User: The target is a YpoC-like domain-containing protein from Bacillaceae, possibly just one domain of it: MSTEHEAWYDQWKAEKAQLIEYFNTKQYKETKPTMSTYTQLFITKLCELNKHDHSEINIKELDTLEYKPINIAERIQYVQDNLTQYHAFIQLDALYDELIKLYAKASILRGQLD

The starting binder is a nanobody: QVQLQESGGGLVQAGGSLRLSCAASGRTDITIAMGWFRQAPGKEREFVAAINLIGGDTYDADSVKGRFAISRDNAKNTVYLQMNSLKPEDTAVYYCAAFRRITGLRNRAGVDYWGQGTQVTVSS

A model of the two together, with the target as the first chain:
């Protein structure tokens, strides 16, 4: 059994350490590229989980997905509007944890219970 | 784990154009960005351009702004550097770079994987 689950989750964990350091040292402007990139990556991977085309992002449409975090449209909008804020980082981190669990759930429900 | 193969280098007259390509293979799923650095004889390797593979944002060094354009084809795991209005000072070995993290994107020390390099020579 592979110990790797999803590359995108490992990528987030690797960037999270540097983001924490930027917040702890009040380097808020430095967080924006990473926060923006990983918010877009989250949406991409959420859409992929649901077998949807992610080429045009409509936040309100996220609420229609079969596998999704609760209140996803509101939560993503909050993160996008507050990319350099600590609370947006906390929210995005929670969303990544929820998404990896949704990937595990979907794998079981669609395939075989291994 | 990521292998990078550059192509498209060569000799060109000042004012001319070249297009460099870099194809990535291996663990491309762990790569968040790709870009180009260059090294002229006796100088440090310096940042040229990079592209965020997720959102498509591009970053250019001031010395090439308006003349070079980076682009990507994610389906082919390939990035391109279109180099226009070439000057003799653009002569260098151009290296493809791949990044696992967005932090440090413009910094040589932040590069996780390097290509072998391709020579670009711009003559007067």
């Amino acid at each position: 059994m592979s110990t790797e689950h999803e590359a995108w989750y490992d990528q987030w964990k690797a960037e999270k350490a540097q983001l924490i350091e930027y917040f702890n040292t009040k380097q808020y402007k430095e967080t924006k590229p990473t926060m923006s990139t990983y918010t877009q990556l989250f949406i991409t991977k959420l859409c992929e989980l649901n077998k949807h085309d992610h080429s045009e992002i409509n936040i309100k449409e996220l609420d229609t997905l079969e596998y999704k975090p609760i209140n996803i449209a509101e939560r993503i909008q909050y993160v996008q509007d507050n990319l350099t804020q600590y609370h947006a980082f906390i929210q995005l981190d929670a969303l990544y944890d929820e998404l990896i669990k949704l990937y595990a759930k979907a794998s079981i429900l669609r395939g075989q219970l291994d | 784990q990521v292998q990078l193969q550059e192509s498209g280098g060569g000799l060109v007259q000042a004012g001319g154009s070249l297009r460099l390509s870099c194809a990535a293979s291996g663990r491309t799923d762990i790569t968040i960005a790709m870009g180009w650095f260059r090294q002229a004889p006796g100088k440090e390797r310096e940042f040229v351009a990079a592209i965020n593979l997720i959102g498509g944002d591009t970053y250019d060094a001031d010395s090439v702004k308006g003349r070079f354009a980076i682009s990507r084809d994610n389906a082919k795991n390939t990035v391109y550097l279109q180099m226009n209005s070439l000057k003799p000072e653009d002569t260098a070995v151009y290296y493809c770079a791949a990044f696992r993290r967005i932090t440090g994107l413009r910094n040589r020390a932040g590069v996780d994987y390097w290509g072998q390099g391709t020579q670009v020579t711009v003559s007067s």

How does it sit?

Advisor: Its three CDR loops meet a helical surface. In CDR1, binder D29 lies against target A7, the I30 backbone hydrogen-bonds to Q11, and I32 rests on T37. In CDR2, binder N52 hydrogen-bonds to target T37, while I54 covers T37, Q40 and L41. In CDR3, binder R101 leans on target E15 and T103 on Q18, while I102 contacts P33 and T37 and hydrogen-bonds to E15 through its backbone.

Numbering is sequential along each chain, not an antibody scheme. All structures and outcomes here are computed from models of the interface, not measured. Each variant is compared with the template, the best design so far.

User: Does I32->R make this a weaker binder?

Advisor: Yes, it is predicted to be much weaker. I32 rests on target T37, whereas with arginine the model finds no reliable placement for the binder. A long, charged side chain probably fits this close contact badly.

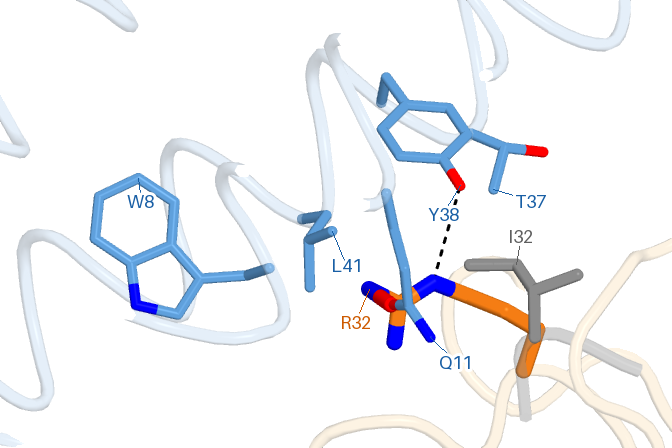
I32->R near target Q11, T37 and Y38, with the old side chain gray, the new one orange and target residues blue. Dashes in these pictures mark polar contacts in a single prediction; the text counts only contacts that most of the models share.

User: With D29->M, I102->Y and T103->Q, would it lose grip?

Advisor: Yes, its predicted grip loosens greatly. These positions normally meet target A7, the E15/P33/T37 patch and Q18, respectively. The variant has no dependable pose, and the loss cannot be assigned to any one mutation.

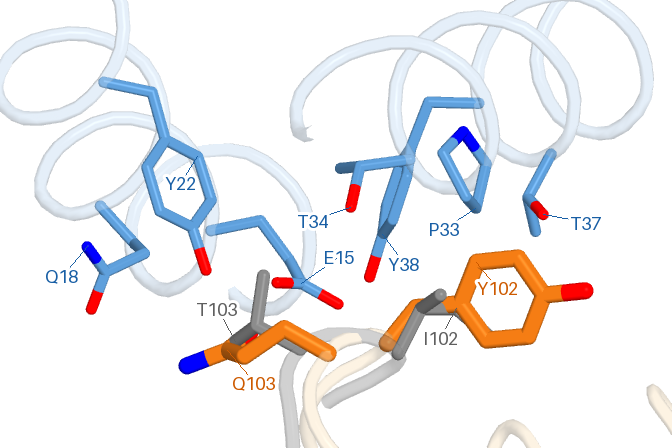
I102->Y and T103->Q laid onto the template's pose, near target E15, Q18, P33 and T37.

User: Should we expect I54->E, R101->K and T103->K to improve it?

Advisor: No, expect a steep decline. The mutations put a charge where I54 covers target T37, Q40 and L41, and lysines beside E15 and Q18. Lysine could in principle pair with E15, but this combination leaves the binding position uncertain.

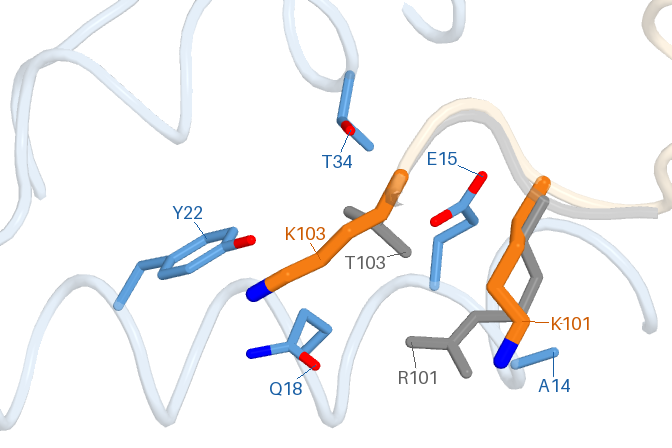
T103->K and R101->K laid onto the template's pose, near target E15 and Q18.

User: In the model, do G55->F, R101->E and I102->R tighten or loosen the complex?

Advisor: They loosen the modelled complex sharply, leaving no convincing arrangement. G55 only grazes target Q40 in the template. E101 might repel target E15, and R102 brings charge to the nonpolar contact with P33, though neither effect is isolated.

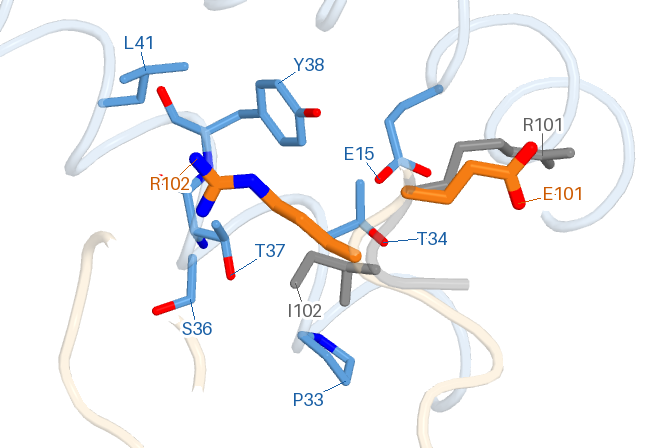
I102->R and R101->E laid onto the template's pose, near target E15, P33 and T37.

User: How does I54->L alter recognition of the target?

Advisor: Predicted recognition worsens. Isoleucine fits against target T37, Q40 and L41, but the leucine variant cannot be placed reliably. The two are equally large and similarly hydrophobic, so the position of the branch seems to matter.

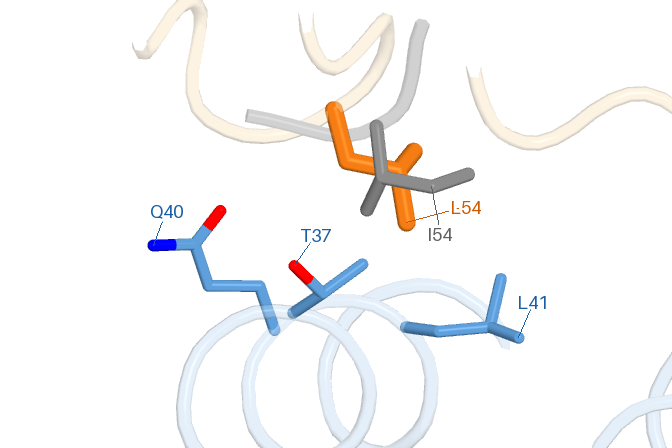
I54->L beside target T37, Q40 and L41.

User: Is the binder weaker with I32->N?

Advisor: Yes, far weaker in the prediction, with no trustworthy pose. Asparagine replaces the hydrocarbon resting on target T37 with an amide, which may be costly to shield from water.

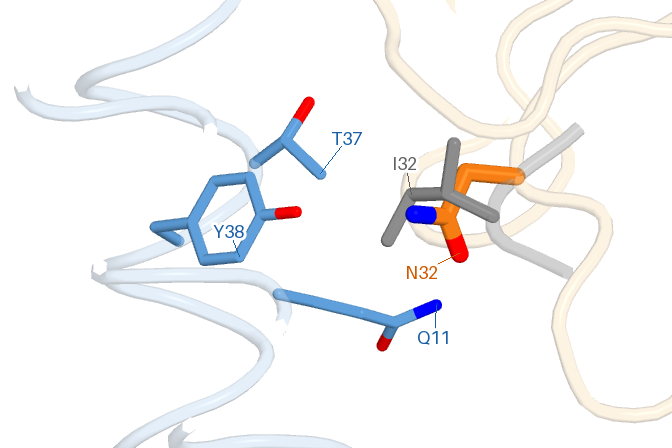
I32->N beside target Q11, T37 and Y38.

User: Would I54->Q cost it grip?

Advisor: Yes, its computed grip loosens, and the docking becomes uncertain. Glutamine can form hydrogen bonds, but it probably cannot reproduce isoleucine's compact, nonpolar fit against target T37, Q40 and L41.

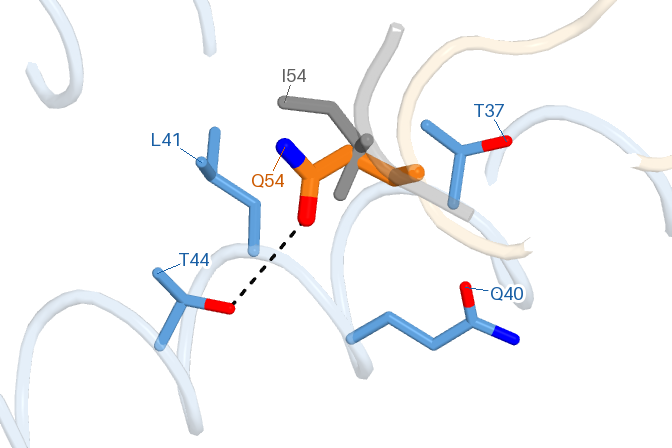
I54->Q beside target T37, Q40, L41 and T44.

User: If we introduce G55->N, should we expect improvement?

Advisor: Yes, a large improvement is expected. G55 brushes target Q40, while N55 brushes S36 and T37. Elsewhere, binder T103 gains a backbone hydrogen bond to target E15, and D29 slips back from A7. The light contacts of N55 hardly explain the gain; it may act by settling the CDR2 loop. This variant becomes the template.

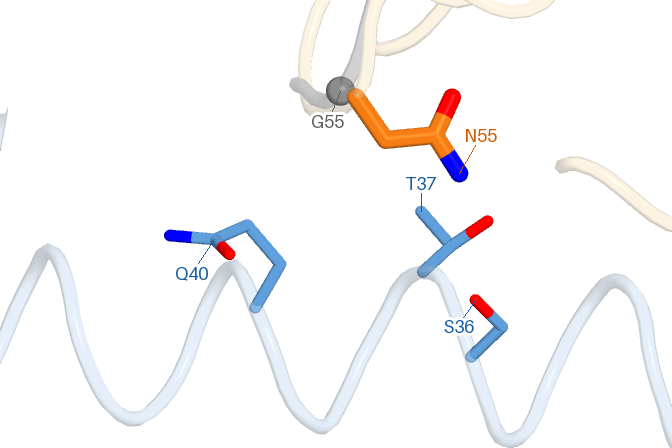
G55->N beside target S36, T37 and Q40.

User: Does I102->Y alone tighten or loosen the modelled complex?

Advisor: It loosens it considerably. Tyrosine keeps the backbone hydrogen bond to target E15 and the contact with P33, but loses T37, and binder T103 comes away from Q18. The ring seems too bulky to sit as isoleucine does.

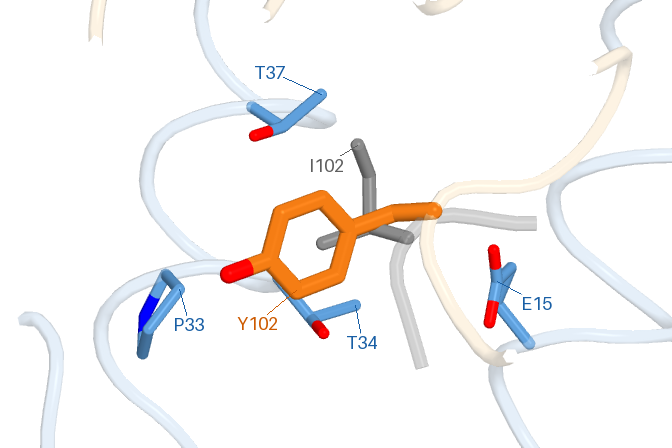
I102->Y beside target E15, P33, T34 and T37.

User: How do D29->E, I32->S and I102->S affect recognition?

Advisor: Predicted recognition is much poorer, with no settled pose. D29 has only glancing contact with target A7 and Q11, but I32 now lies against T37 and Y38, and I102 against P33 and T37. Shrinking both isoleucines plausibly removes too much nonpolar surface, though the mutations' shares are unknown.

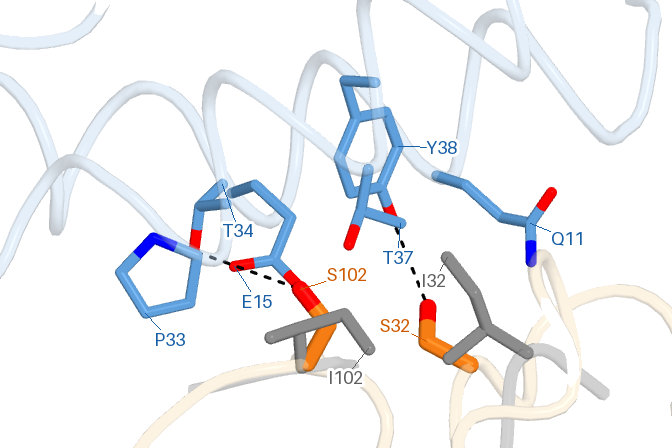
I102->S and I32->S near target P33, T37 and Y38.

User: Do R27->T, N52->S and R101->I weaken the binder?

Advisor: Yes, predicted binding is far weaker, and the binder adopts a different pose. Position 27 loses its faint contact with target A7, and position 52 its hydrogen bond to T37. Position 101 leaves E15 for target E74 and R75. Those new contacts accompany the shift without revealing which mutation causes it.

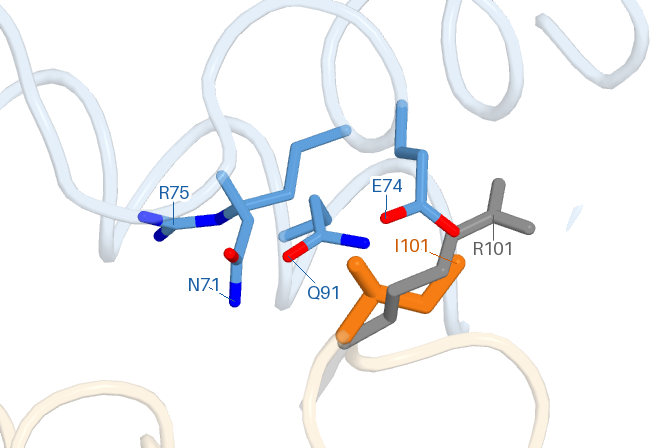
R101->I near target E74 and R75, with the old binder laid onto the new pose.

User: Would it lose grip with N52->K alone?

Advisor: Yes, the modelled grip loosens severely, and no clear pose emerges. N52 hydrogen-bonds to target T37. Lysine is longer and charged, and probably cannot reproduce that short-range geometry.

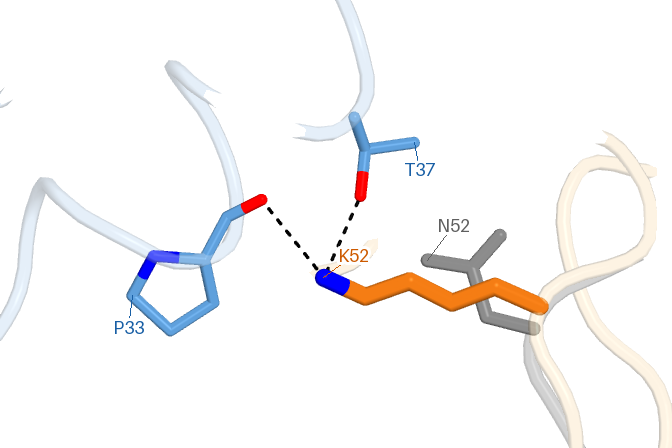
N52->K beside target P33 and T37.

User: Should we expect I32->H to help?

Advisor: No, expect a large decline, with the binder's placement in doubt. Histidine's flat, polar ring is apparently a poor substitute for isoleucine's branched hydrocarbon against target T37 and Y38.

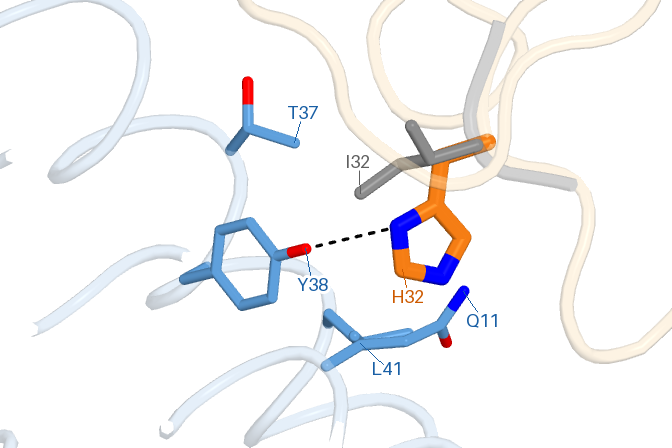
I32->H beside target Q11, T37, Y38 and L41.

User: Do D29->F, R100->N and T103->S tighten or loosen the complex?

Advisor: They tighten the modelled complex. Where D29 skims target A7 and Q11, F29 lies across T3, E4 and A7. R100 only brushes target Q11 and Y38, whereas N100 forms a backbone hydrogen bond to Q11. S103 gives up threonine's contact with Q18 but keeps its backbone and side-chain hydrogen bonds to E15.

Binder R27 also reaches target M1 and hydrogen-bonds to the S2 backbone. The interface thus extends toward the target's N-terminus, although no single mutation can take the credit. All three pass into the template.

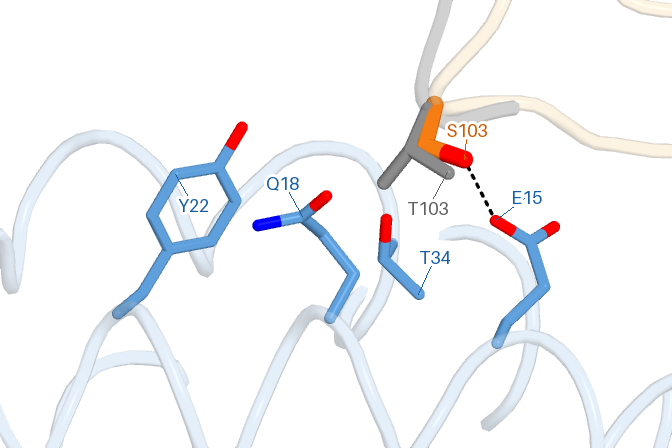
T103->S beside target E15, Q18, Y22 and T34.

User: What does S103->R do to recognition?

Advisor: Predicted recognition falls sharply. Arginine contacts and hydrogen-bonds to target Q18, but serine's bonds to E15 disappear. Binder I102 also moves from target P33 and T37 to T34. Although a positive charge near E15 looks attractive, the long side chain appears to displace the loop.

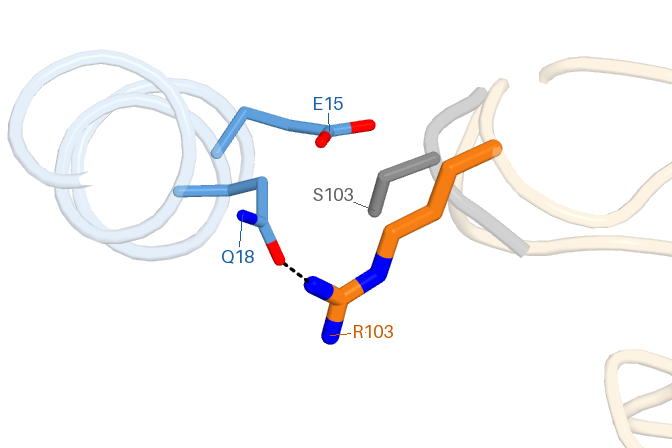
S103->R beside target E15 and Q18.

User: Do F29->E, T31->I and D57->N give a weaker binder?

Advisor: Yes, weaker by prediction. E29 only skims target A7 and Q11, losing the ring's coverage of T3, E4 and A7, and binder R27 lets go of M1 and S2. I31 adds a faint touch on target Q11, while position 57 has no lasting contact either way. Losing phenylalanine is the likeliest cause, but it is not isolated.

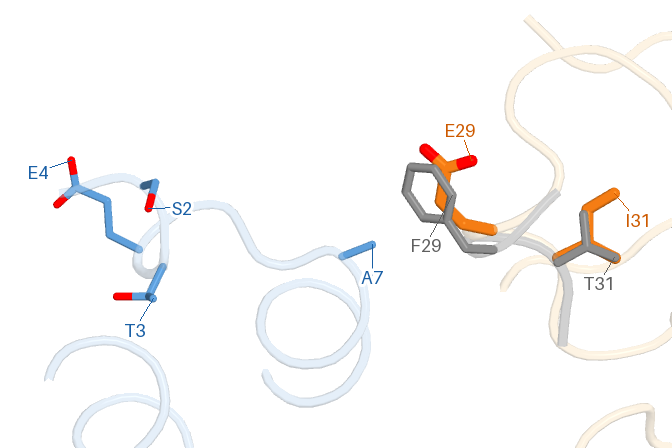
F29->E and T31->I near target S2, T3, E4 and A7.

User: Would I32->V loosen its grip?

Advisor: Yes, the predicted grip loosens greatly. Valine loses target T37 and only grazes Q11 and Y38, while binder N100 loses its backbone hydrogen bond to Q11. Valine is just one carbon smaller, which suggests that this site needs isoleucine's reach as well as its hydrophobicity.

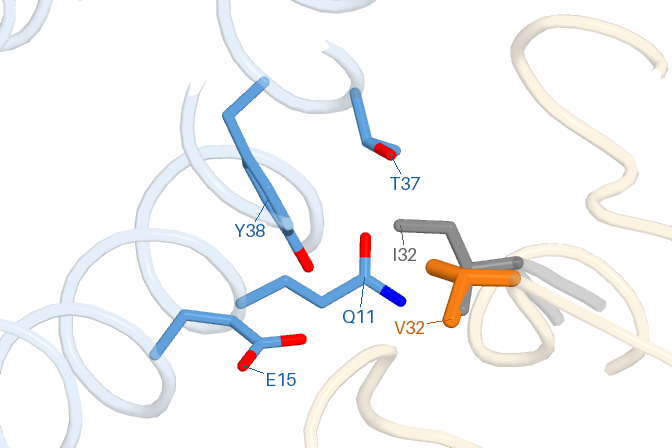
I32->V beside target Q11, E15, T37 and Y38.

User: Should we expect improvement from F29->N, I32->H and I54->T?

Advisor: No, expect a heavy decline, without a credible pose. Polar residues replace the nonpolar contacts with target T3/E4/A7, T37/Y38 and T37/Q40/L41, respectively. I32->H is very damaging alone in an earlier template, so it may be enough to explain this.

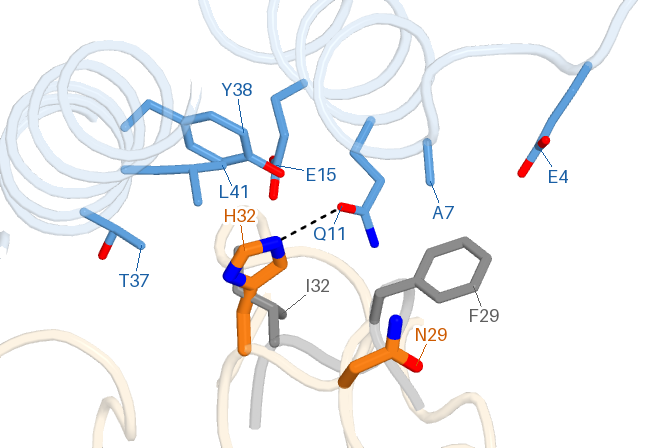
I32->H and F29->N near target E4, A7, T37 and Y38.

User: Does I54->K tighten or loosen the complex?

Advisor: It loosens the modelled complex substantially, and the binding position is again uncertain. Lysine brings a flexible, charged chain to target T37, Q40 and L41. Together with leucine and glutamine, it suggests that this patch selects for isoleucine's particular shape.

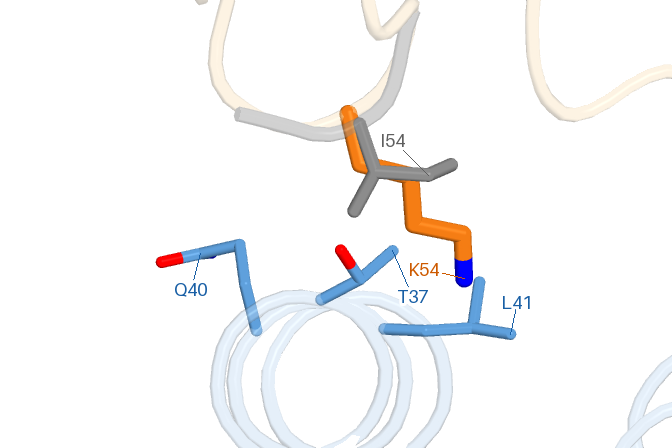
I54->K laid onto the template's pose, beside target T37, Q40 and L41.

User: Which design is best overall?

Advisor: The one carrying D29->F, G55->N, R100->N and T103->S. It is predicted to bind far better than the starting design, and its interface is modelled with confidence.

Its sequence is: QVQLQESGGGLVQAGGSLRLSCAASGRTFITIAMGWFRQAPGKEREFVAAINLINGDTYDADSVKGRFAISRDNAKNTVYLQMNSLKPEDTAVYYCAAFNRISGLRNRAGVDYWGQGTQVTVSS

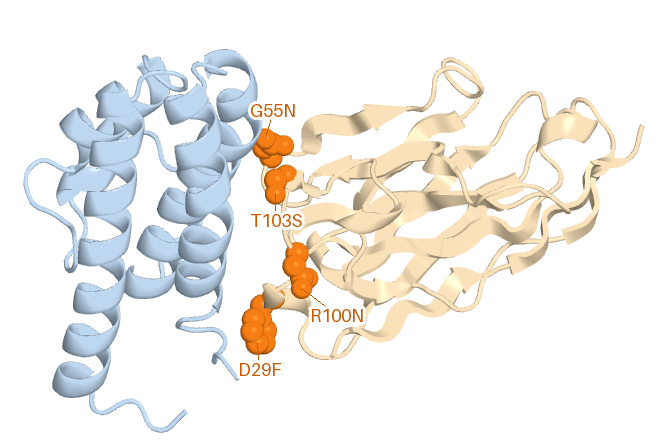
The whole final complex, with the target pale blue, the binder pale orange and side chains that differ from the start as orange spheres.

User: What does this target want from a binder?

Advisor: The predictions favor closely fitted isoleucines around target T37: binder I32 toward Y38, I54 toward Q40 and L41, and I102 toward P33. Binder N52 adds a hydrogen bond to T37 itself, and asparagine is strongly preferred to glycine at nearby position 55.

On the neighboring stretch of helix, they favor backbone hydrogen bonds from binder I30 and N100 to target Q11, and from I102 and S103 to E15. Position 103 suits a small hydroxyl side chain that also bonds to E15, while binder R101 lies against A14 and E15 and bonds to the A14 backbone. At the target's N-terminal end, the favored arrangement has an aromatic F29 over T3, E4 and A7, with binder R27 at M1 and S2 and Q1 against M1. The support for F29, N100 and S103 comes from their combination.

The predictions argue against long, charged side chains at binder positions 32, 52, 54 and 103, polar replacements at 32 and 54, and a bulky ring at 102. Even I32->V and I54->L are predicted to weaken binding, so hydrophobicity alone does not appear to be enough around T37.